The target is a bacterial transcriptional regulator of the XRE family: MGLDMSSFGGAVASARKDKGMSQKELAAKIVKEDGQPITPQYLNDIEHDRRSPSSDHMIRQFIKVLEIKEEGVLYGLSGVLPEQDQKLVRRATPEKVDAAYVAFRKALKE

The starting binder is an antibody Fv, with chains VH and VL: VH: QVQLVQSGAEVKKPGASVKVSCKASGYTFTNLNIHWVRQAPGQGLEWMGYIIIRRGNTKYNEKFKGKATMTSDTSASTAYMELSSLRSDDTAVYYCARDSDGDTALDYWGQGTTVTVSS VL: DIVMTQSPSTLSASVGDRVTITCKASQSIEDDLAWYQQKPGKAPKLLISDTSKLQSGVPSRFSGSGSGTEFTLTISSLQPDDFATYFCQQSYSTTYTFGQGTKLEIK

Here is the predicted structure of the unmutated complex.
Amino acid sequence: MGLDMSSFGGAVASARKDKGMSQKELAAKIVKEDGQPITPQYLNDIEHDRRSPSSDHMIRQFIKVLEIKEEGVLYGLSGVLPEQDQKLVRRATPEKVDAAYVAFRKALKE
Amino acid sequence: QVQLVQSGAEVKKPGASVKVSCKASGYTFTNLNIHWVRQAPGQGLEWMGYIIIRRGNTKYNEKFKGKATMTSDTSASTAYMELSSLRSDDTAVYYCARDSDGDTALDYWGQGTTVTVSS
Amino acid sequence: DIVMTQSPSTLSASVGDRVTITCKASQSIEDDLAWYQQKPGKAPKLLISDTSKLQSGVPSRFSGSGSGTEFTLTISSLQPDDFATYFCQQSYSTTYTFGQGTKLEIK
Repeated sequence: MGLDMSSFGGAVASARKDKGMSQKELAAKIVKEDGQPITPQYLNDIEHDRRSPSSDHMIRQFIKVLEIKEEGVLYGLSGVLPEQDQKLVRRATPEKVDAAYVAFRKALKE
Repeated sequence: QVQLVQSGAEVKKPGASVKVSCKASGYTFTNLNIHWVRQAPGQGLEWMGYIIIRRGNTKYNEKFKGKATMTSDTSASTAYMELSSLRSDDTAVYYCARDSDGDTALDYWGQGTTVTVSS
Repeated sequence: DIVMTQSPSTLSASVGDRVTITCKASQSIEDDLAWYQQKPGKAPKLLISDTSKLQSGVPSRFSGSGSGTEFTLTISSLQPDDFATYFCQQSYSTTYTFGQGTKLEIK
């Protein structure tokens, strides 16, 4: 089965199931900034879109553990920019950022 | 350095409405949900619901559907809760609280907003 | 809704005592249990998440244990700063519920 790309949670859930992992098993492999694993209930909330993924650090771990190839789409569904892109936005002028978003939208249209 | 700062105390008459604000700082506001919890005088804590800041979706405790409306303004890093058709038994302290990252507890709380409903 | 029942409702103790507060759930909540401390006129403060995970800055004399339907908060040697009301809270259900609270008073 292909990934459910309707939401971030759907993509995580379908990728996990494709790997035959329980929520408990996956939660044990995703760690918070303090190095402790997330809870299975937190992961359940993520998978059902009741919680948003909190950071690039968390999203990268989901990608790595679940071997997700569709990284750009997954970040788009999350509403989180990769850390390197966040740095670019912080350093750029408002006008340059606006122009970049215009170009981004243009590239995604036909 | 995470802070949730709520609006000041309100005194209202029955039938009025009130909108309580909760301004977040010290973290990226859209990363975590904001919950609302009430505490009537001399009583325990009662979970009212949450708003998913990044998405705008809400989940209400059934007891408060139709009474409470939760919204946010991401440009102001502020969550709101409006209580409508106030009655004397809506007199309580109302707290906003933030989701923990990585588990399901509430790790930071606002100082509380006292809403008093009296004639 | 999952009903959380704390016992005792009020507990009197002296500085230095070992104190145990119990929280029972009306159904299994696995390990999705948090403990909060609240002092008069102040917001609750998270002490313990996920049954036993001590929060940063919380003294090590606090500990949590249990699973399923029965949970305990233990203070190994009570200090003056610990006299407060304590609440348990489940997050297993999509509707969160708190225990009714336990007031810990100086004897």

The site combines helices and loops. On the target, a helix presents Q41 and Y42, while loops supply K32, T39 and a stretch containing R50, R51 and S54. Numbering is sequential along each chain, rather than by an antibody scheme. All structures and binding effects described here are predicted by computer, not measured in a laboratory.

## Round 1: VH 103

Problem: VH D103 forms a salt bridge with target K32 and rests against T39. What follows from D to N at position 103?

Solution: Predicted affinity decreases sharply, and the complex cannot be modelled reliably. Asparagine keeps the size of aspartate but lacks its charge, which suggests that the acid matters, perhaps through its attraction to target K32. The starting design remains the incumbent, the best so far.

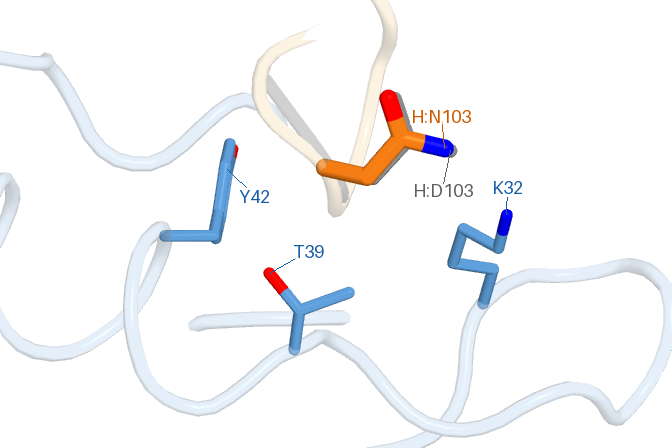
VH D to N at position 103, with the old side chain gray, the new one orange, and target K32, T39 and Y42 blue. Throughout, dashed lines are the polar contacts of just the one model drawn; the text goes by what most predictions agree on, which may be fewer bonds.

## Round 2: VH 32

Problem: VH L32, in CDR-H1, only grazes target S54. How does L to Y at position 32 fare?

Solution: The variant is expected to be a much weaker binder and is dropped. No dependable pose emerges, so the cause is uncertain. Tyrosine's hydroxyl may lack room or a hydrogen-bond partner here.

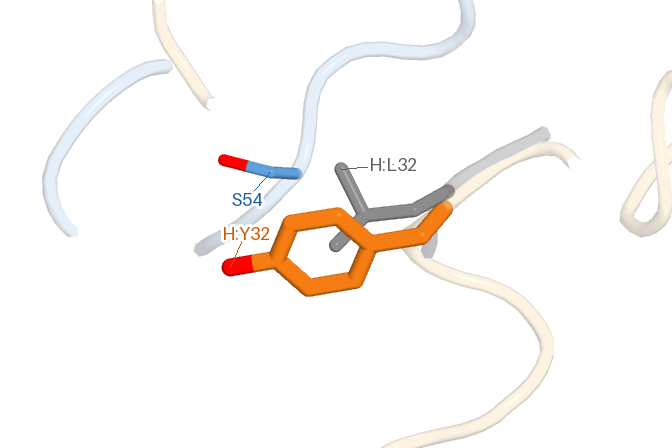
VH L to Y at position 32, overlaid on the earlier pose beside target S54.

## Round 3: VH 104

Problem: VH T104, in CDR-H3, lies against target Q41, Y42 and R51. What does T to V at position 104 do?

Solution: Predicted affinity decreases, so threonine stays. Valine still meets target Q41 and Y42 but loses R51. It has a methyl in place of threonine's hydroxyl, which probably suits these polar surroundings less well.

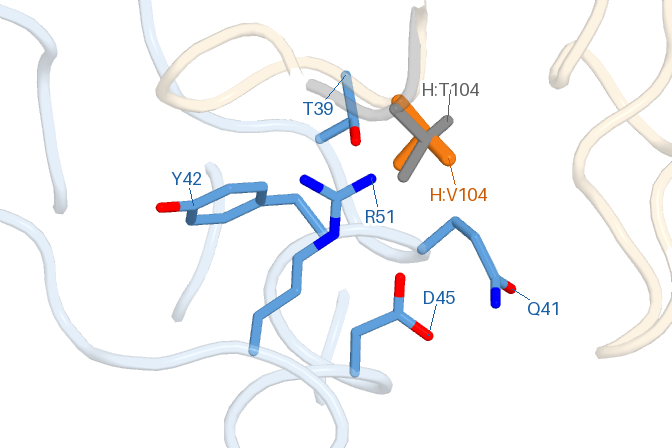
VH T to V at position 104, with target Q41, Y42 and R51.

## Round 4: VH 55

Problem: VH R55, in CDR-H2, makes marginal contact with target D49. What is the effect of R to K at position 55?

Solution: Predicted affinity is about the same, and the incumbent stands. Lysine forms a salt bridge with target D49, but the cost of pulling water away from both charges may cancel the benefit.

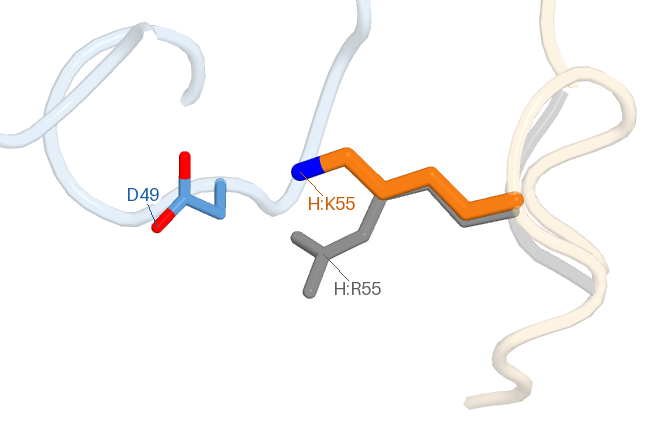
VH R to K at position 55, with target D49.

## Round 5: VH 101

Problem: VH D101, in CDR-H3, hydrogen-bonds to target S54. What happens with D to E at position 101?

Solution: This design is expected to be a stronger binder and becomes the incumbent. Glutamate keeps the hydrogen bond and also settles against target S54 and M58. Its extra methylene probably provides useful reach while preserving the charge.

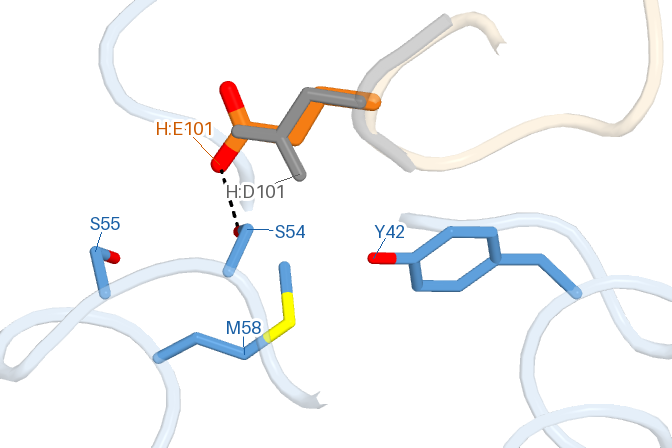
VH D to E at position 101, with target Y42, S54, S55 and M58.

## Round 6: VL 32

Problem: VL D32, in CDR-L1, sits against target Q41. How does D to N at position 32 compare?

Solution: Predicted affinity increases, and the replacement joins VH E101 in the incumbent. Asparagine touches the same target residue, so the contacts do not explain the gain. A neutral amide may be easier than a charge to bury beside glutamine.

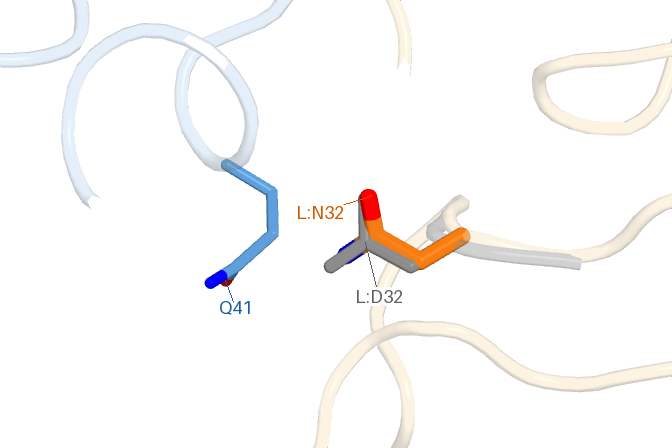
VL D to N at position 32, with target Q41.

## Round 7: VH 103

Problem: In the present incumbent's model, VH D103 only brushes target T39, Y42 and R51. What comes of D to G at position 103?

Solution: Predicted affinity decreases greatly, with no trustworthy pose, and aspartate is retained. Glycine removes the charge and loosens the backbone. Since asparagine also fares badly, the carboxylate seems to matter even when its modelled contacts look faint.

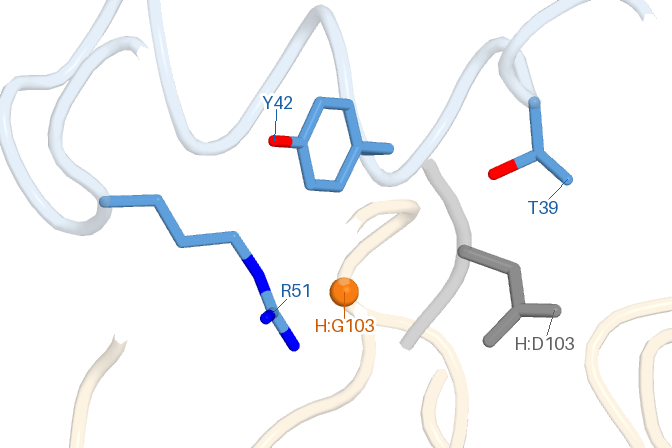
VH D to G at position 103, overlaid on the earlier pose with target T39, Y42 and R51.

## Round 8: VH 101

Problem: VH E101 leans on target S54 and hydrogen-bonds to it. What does E to K at position 101 bring?

Solution: The result is expected to be a far weaker binder, and it cannot be placed on the target with confidence. Both acids are accommodated here, so charge reversal is the likely cause, especially at a site bearing target K32, R50 and R51. Glutamate stays.

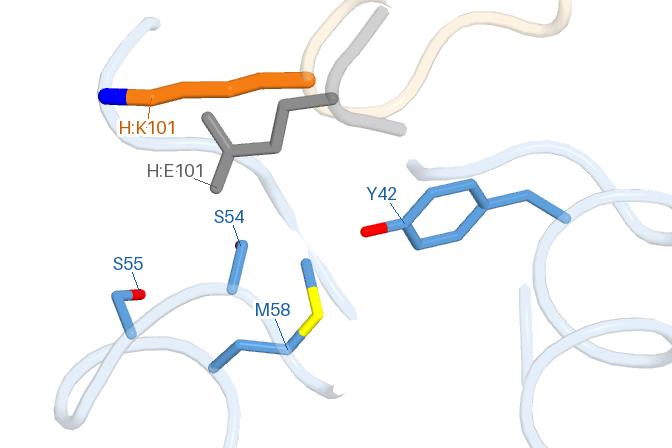
VH E to K at position 101, overlaid on the earlier pose with target Y42, S54, S55 and M58.

## Round 9: VH 50

Problem: VH Y50, in CDR-H2, just reaches target R50. How does the design respond to Y to D at position 50?

Solution: Predicted affinity hardly moves, and the replacement is not kept. Aspartate makes no lasting contact with the target. It is probably too short to pair with the arginine, while the lost ring appears to contribute little.

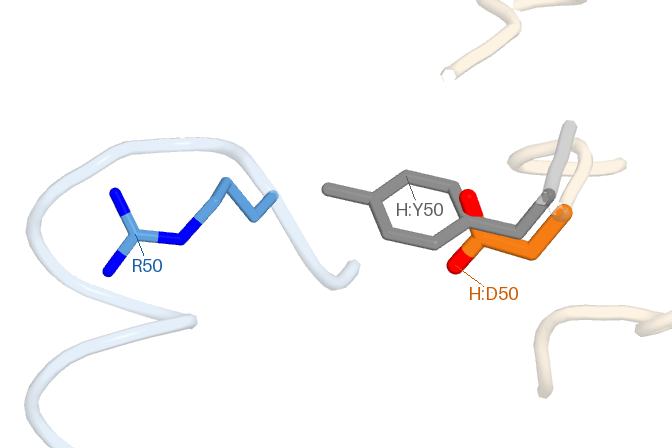
VH Y to D at position 50, with target R50.

## Round 10: VL 32

Problem: VL N32 rests on target Q41. What follows from N to R at position 32?

Solution: Predicted affinity decreases steeply, so asparagine remains. Arginine still contacts target Q41, and VH E101 picks up contact with target M58, neither of which explains the loss. With asparagine ahead of both aspartate and arginine, the position seems to prefer a compact, neutral side chain.

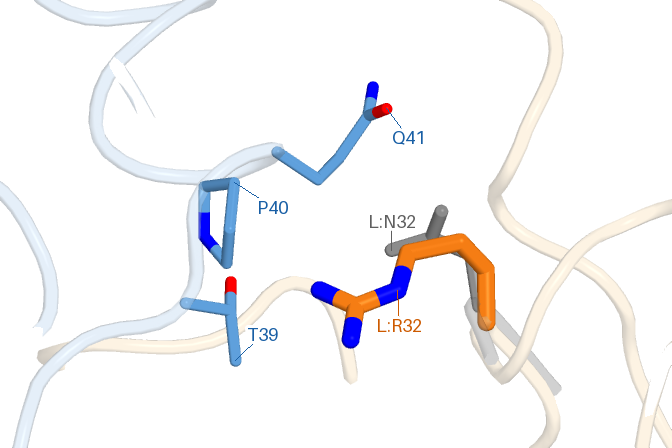
VL N to R at position 32, with target T39, P40 and Q41.

## Round 11: VH 32

Problem: VH L32 has only a glancing contact with target S54. What is the effect of L to F at position 32?

Solution: The variant is expected to be a stronger binder and becomes the incumbent, retaining VH E101 and VL N32. Phenylalanine presses against target S54, and other contacts shift. VH R54 trades a hydrogen bond to the backbone of target P53 for one to that of G79, and leaves S52. The VH S100 backbone gains a hydrogen bond to target R51, and VH E101 packs against target K32 instead of S54.

The ring may fill space better and help reseat the loops. The contrast with tyrosine points to the hydroxyl as the liability, although tyrosine is tested in an earlier background.

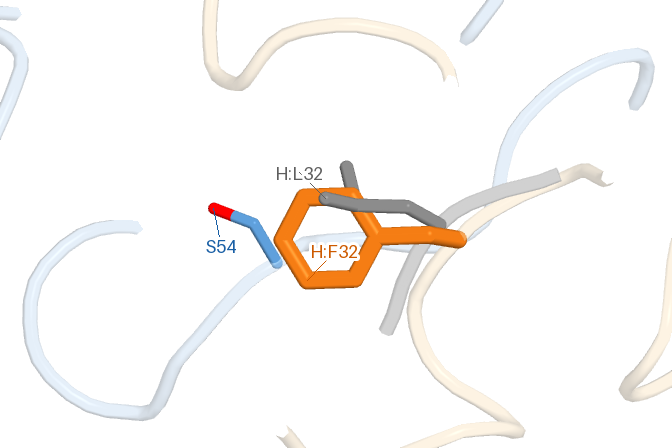
VH L to F at position 32, with target S54.

## Round 12: VH 55

Problem: VH R55 still skims target D49. What does R to K at position 55 do in the current incumbent?

Solution: Predicted affinity is essentially unchanged, and arginine stays. Lysine again makes a salt bridge with target D49. The same result in two backgrounds suggests that this pairing offers little net energy.

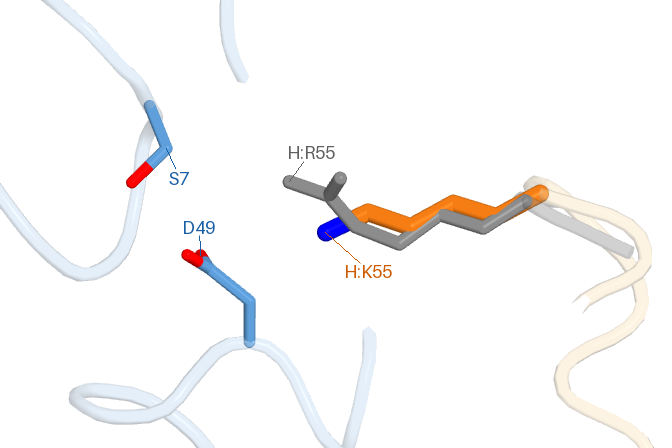
VH R to K at position 55, with target S7 and D49.

## Round 13: VL 53

Problem: VL K53, in CDR-L2, lightly contacts target Q36. How does K to V at position 53 fare?

Solution: This is expected to be a comparable binder, and the incumbent is unchanged. Valine touches target Q36 just as lightly. Tolerance of such different side chains suggests a peripheral position.

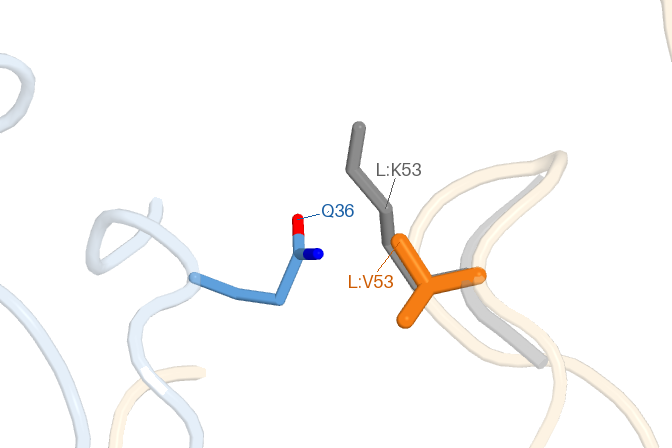
VL K to V at position 53, with target Q36.

## Round 14: VH 104

Problem: VH T104 now lies mainly against target Q41. What happens with T to I at position 104?

Solution: The design is expected to be a weaker binder and is set aside. Isoleucine reaches target Y42 and R51 as well as Q41. VH E101 regains target S54 and moves clear of the like-charged E33, but VH D103 loses its packing against target T39. Valine and isoleucine both lack threonine's hydroxyl, so polarity probably counts for more here than added contact.

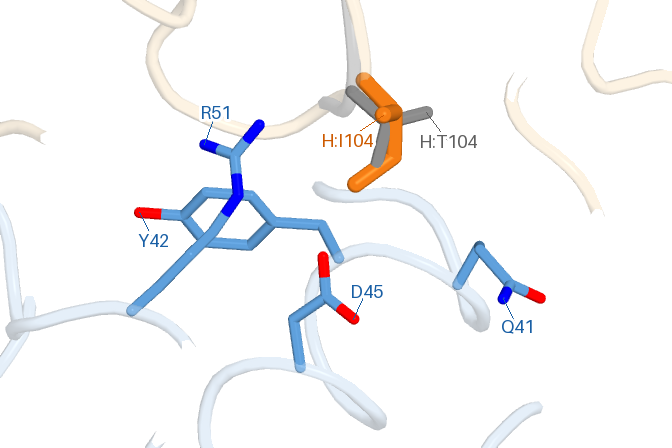
VH T to I at position 104, with target Q41, Y42, D45 and R51.

## Round 15: VL 94

Problem: VL T94, in CDR-L3, sits alongside target R50. What comes of T to G at position 94?

Solution: Predicted affinity stays about level, and threonine is kept. Glycine only grazes target Q41, D45 and R50, while the VL S93 backbone gains a hydrogen bond to target Q41. That bond may offset the lost packing.

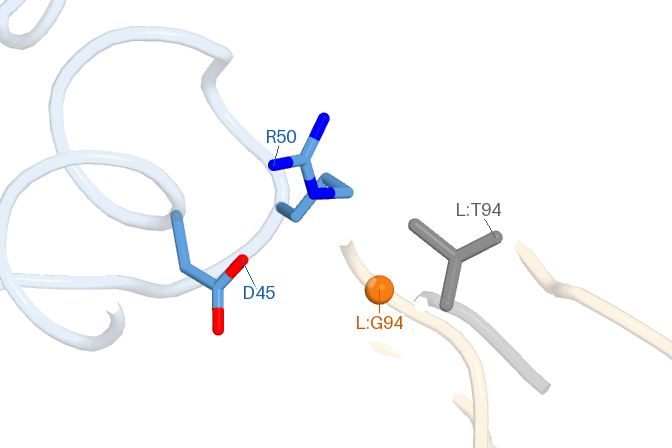
VL T to G at position 94, with target D45 and R50.

## Round 16: VH 99

Problem: VH D99, in CDR-H3, lies against target R51 and forms a salt bridge with it. What does D to E at position 99 bring?

Solution: Predicted affinity decreases, and aspartate remains. Glutamate preserves both interactions, and target R51 gains contact with VH T104 and a hydrogen bond from VL Y96. However, that arginine loses its hydrogen bonds to the backbones of VH S100 and D103, while VH E101 exchanges target M58 for S54. The longer acid probably shifts the arginine out of its seat in the loop.

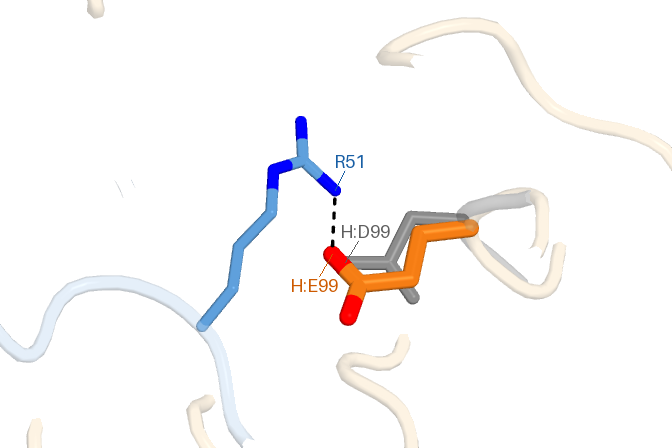
VH D to E at position 99, with target R51.

## Round 17: VH 102

Problem: VH G102, in CDR-H3, shares a backbone-to-backbone hydrogen bond with target T39. What is the effect of G to E at position 102?

Solution: The variant is expected to be a much weaker binder, with no reliable bound structure, so glycine stays. Such a close backbone approach may leave no room for a side chain, or may need a conformation that glycine adopts most easily.

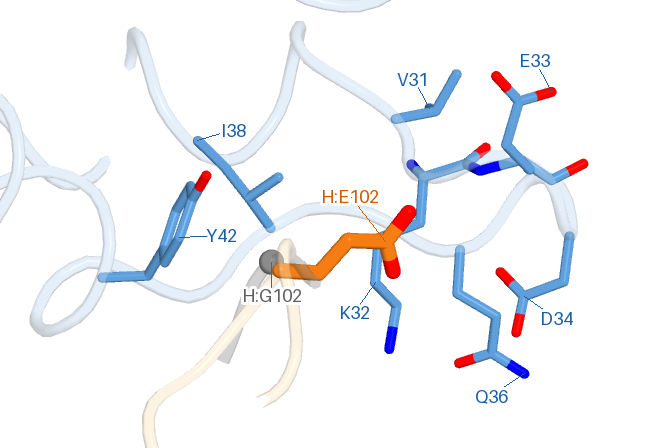
VH G to E at position 102, overlaid on the earlier pose with target residues including K32, E33, I38 and Y42.

## The final design

The best design overall is the incumbent from round 11: VH: QVQLVQSGAEVKKPGASVKVSCKASGYTFTNFNIHWVRQAPGQGLEWMGYIIIRRGNTKYNEKFKGKATMTSDTSASTAYMELSSLRSDDTAVYYCARDSEGDTALDYWGQGTTVTVSS VL: DIVMTQSPSTLSASVGDRVTITCKASQSIEDNLAWYQQKPGKAPKLLISDTSKLQSGVPSRFSGSGSGTEFTLTISSLQPDDFATYFCQQSYSTTYTFGQGTKLEIK

It carries D to E at position 101 and L to F at position 32 in VH, and D to N at position 32 in VL. It is expected to be a far stronger binder than the starting design.

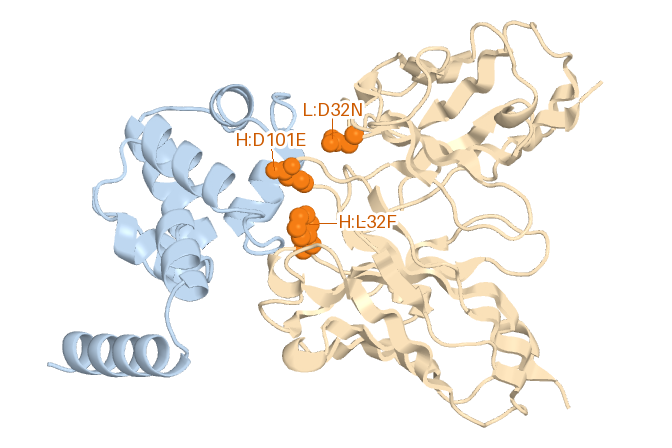
The whole final complex, with the target pale blue, the binder pale orange and the side chains that differ from the start as orange spheres.

## What this target wants

The predictions favor an acidic, closely fitted CDR-H3. That means a short acid at VH 99 for target R51, a longer acid at VH 101 near target K32 and M58, glycine at VH 102 against target T39, aspartate at VH 103 for target K32, and threonine at VH 104 beside target Q41.

Around this loop, they favor phenylalanine at VH 32 against target S54 and a neutral amide at VL 32 against target Q41. VH N31, N33 and R54 hydrogen-bond to the target backbone, while VH I52 and VL D50 add packing, though alternatives at these positions are untested. VH 50 and 55 and VL 53 and 94 tolerate the replacements tried without predicted gain.

The predictions argue against removing the acid at VH 103, lengthening it at VH 99, or placing a positive charge at VH 101 or VL 32. They also disfavor tyrosine at VH 32, glutamate at VH 102 and purely hydrophobic side chains at VH 104. An added contact or salt bridge does not by itself raise predicted affinity.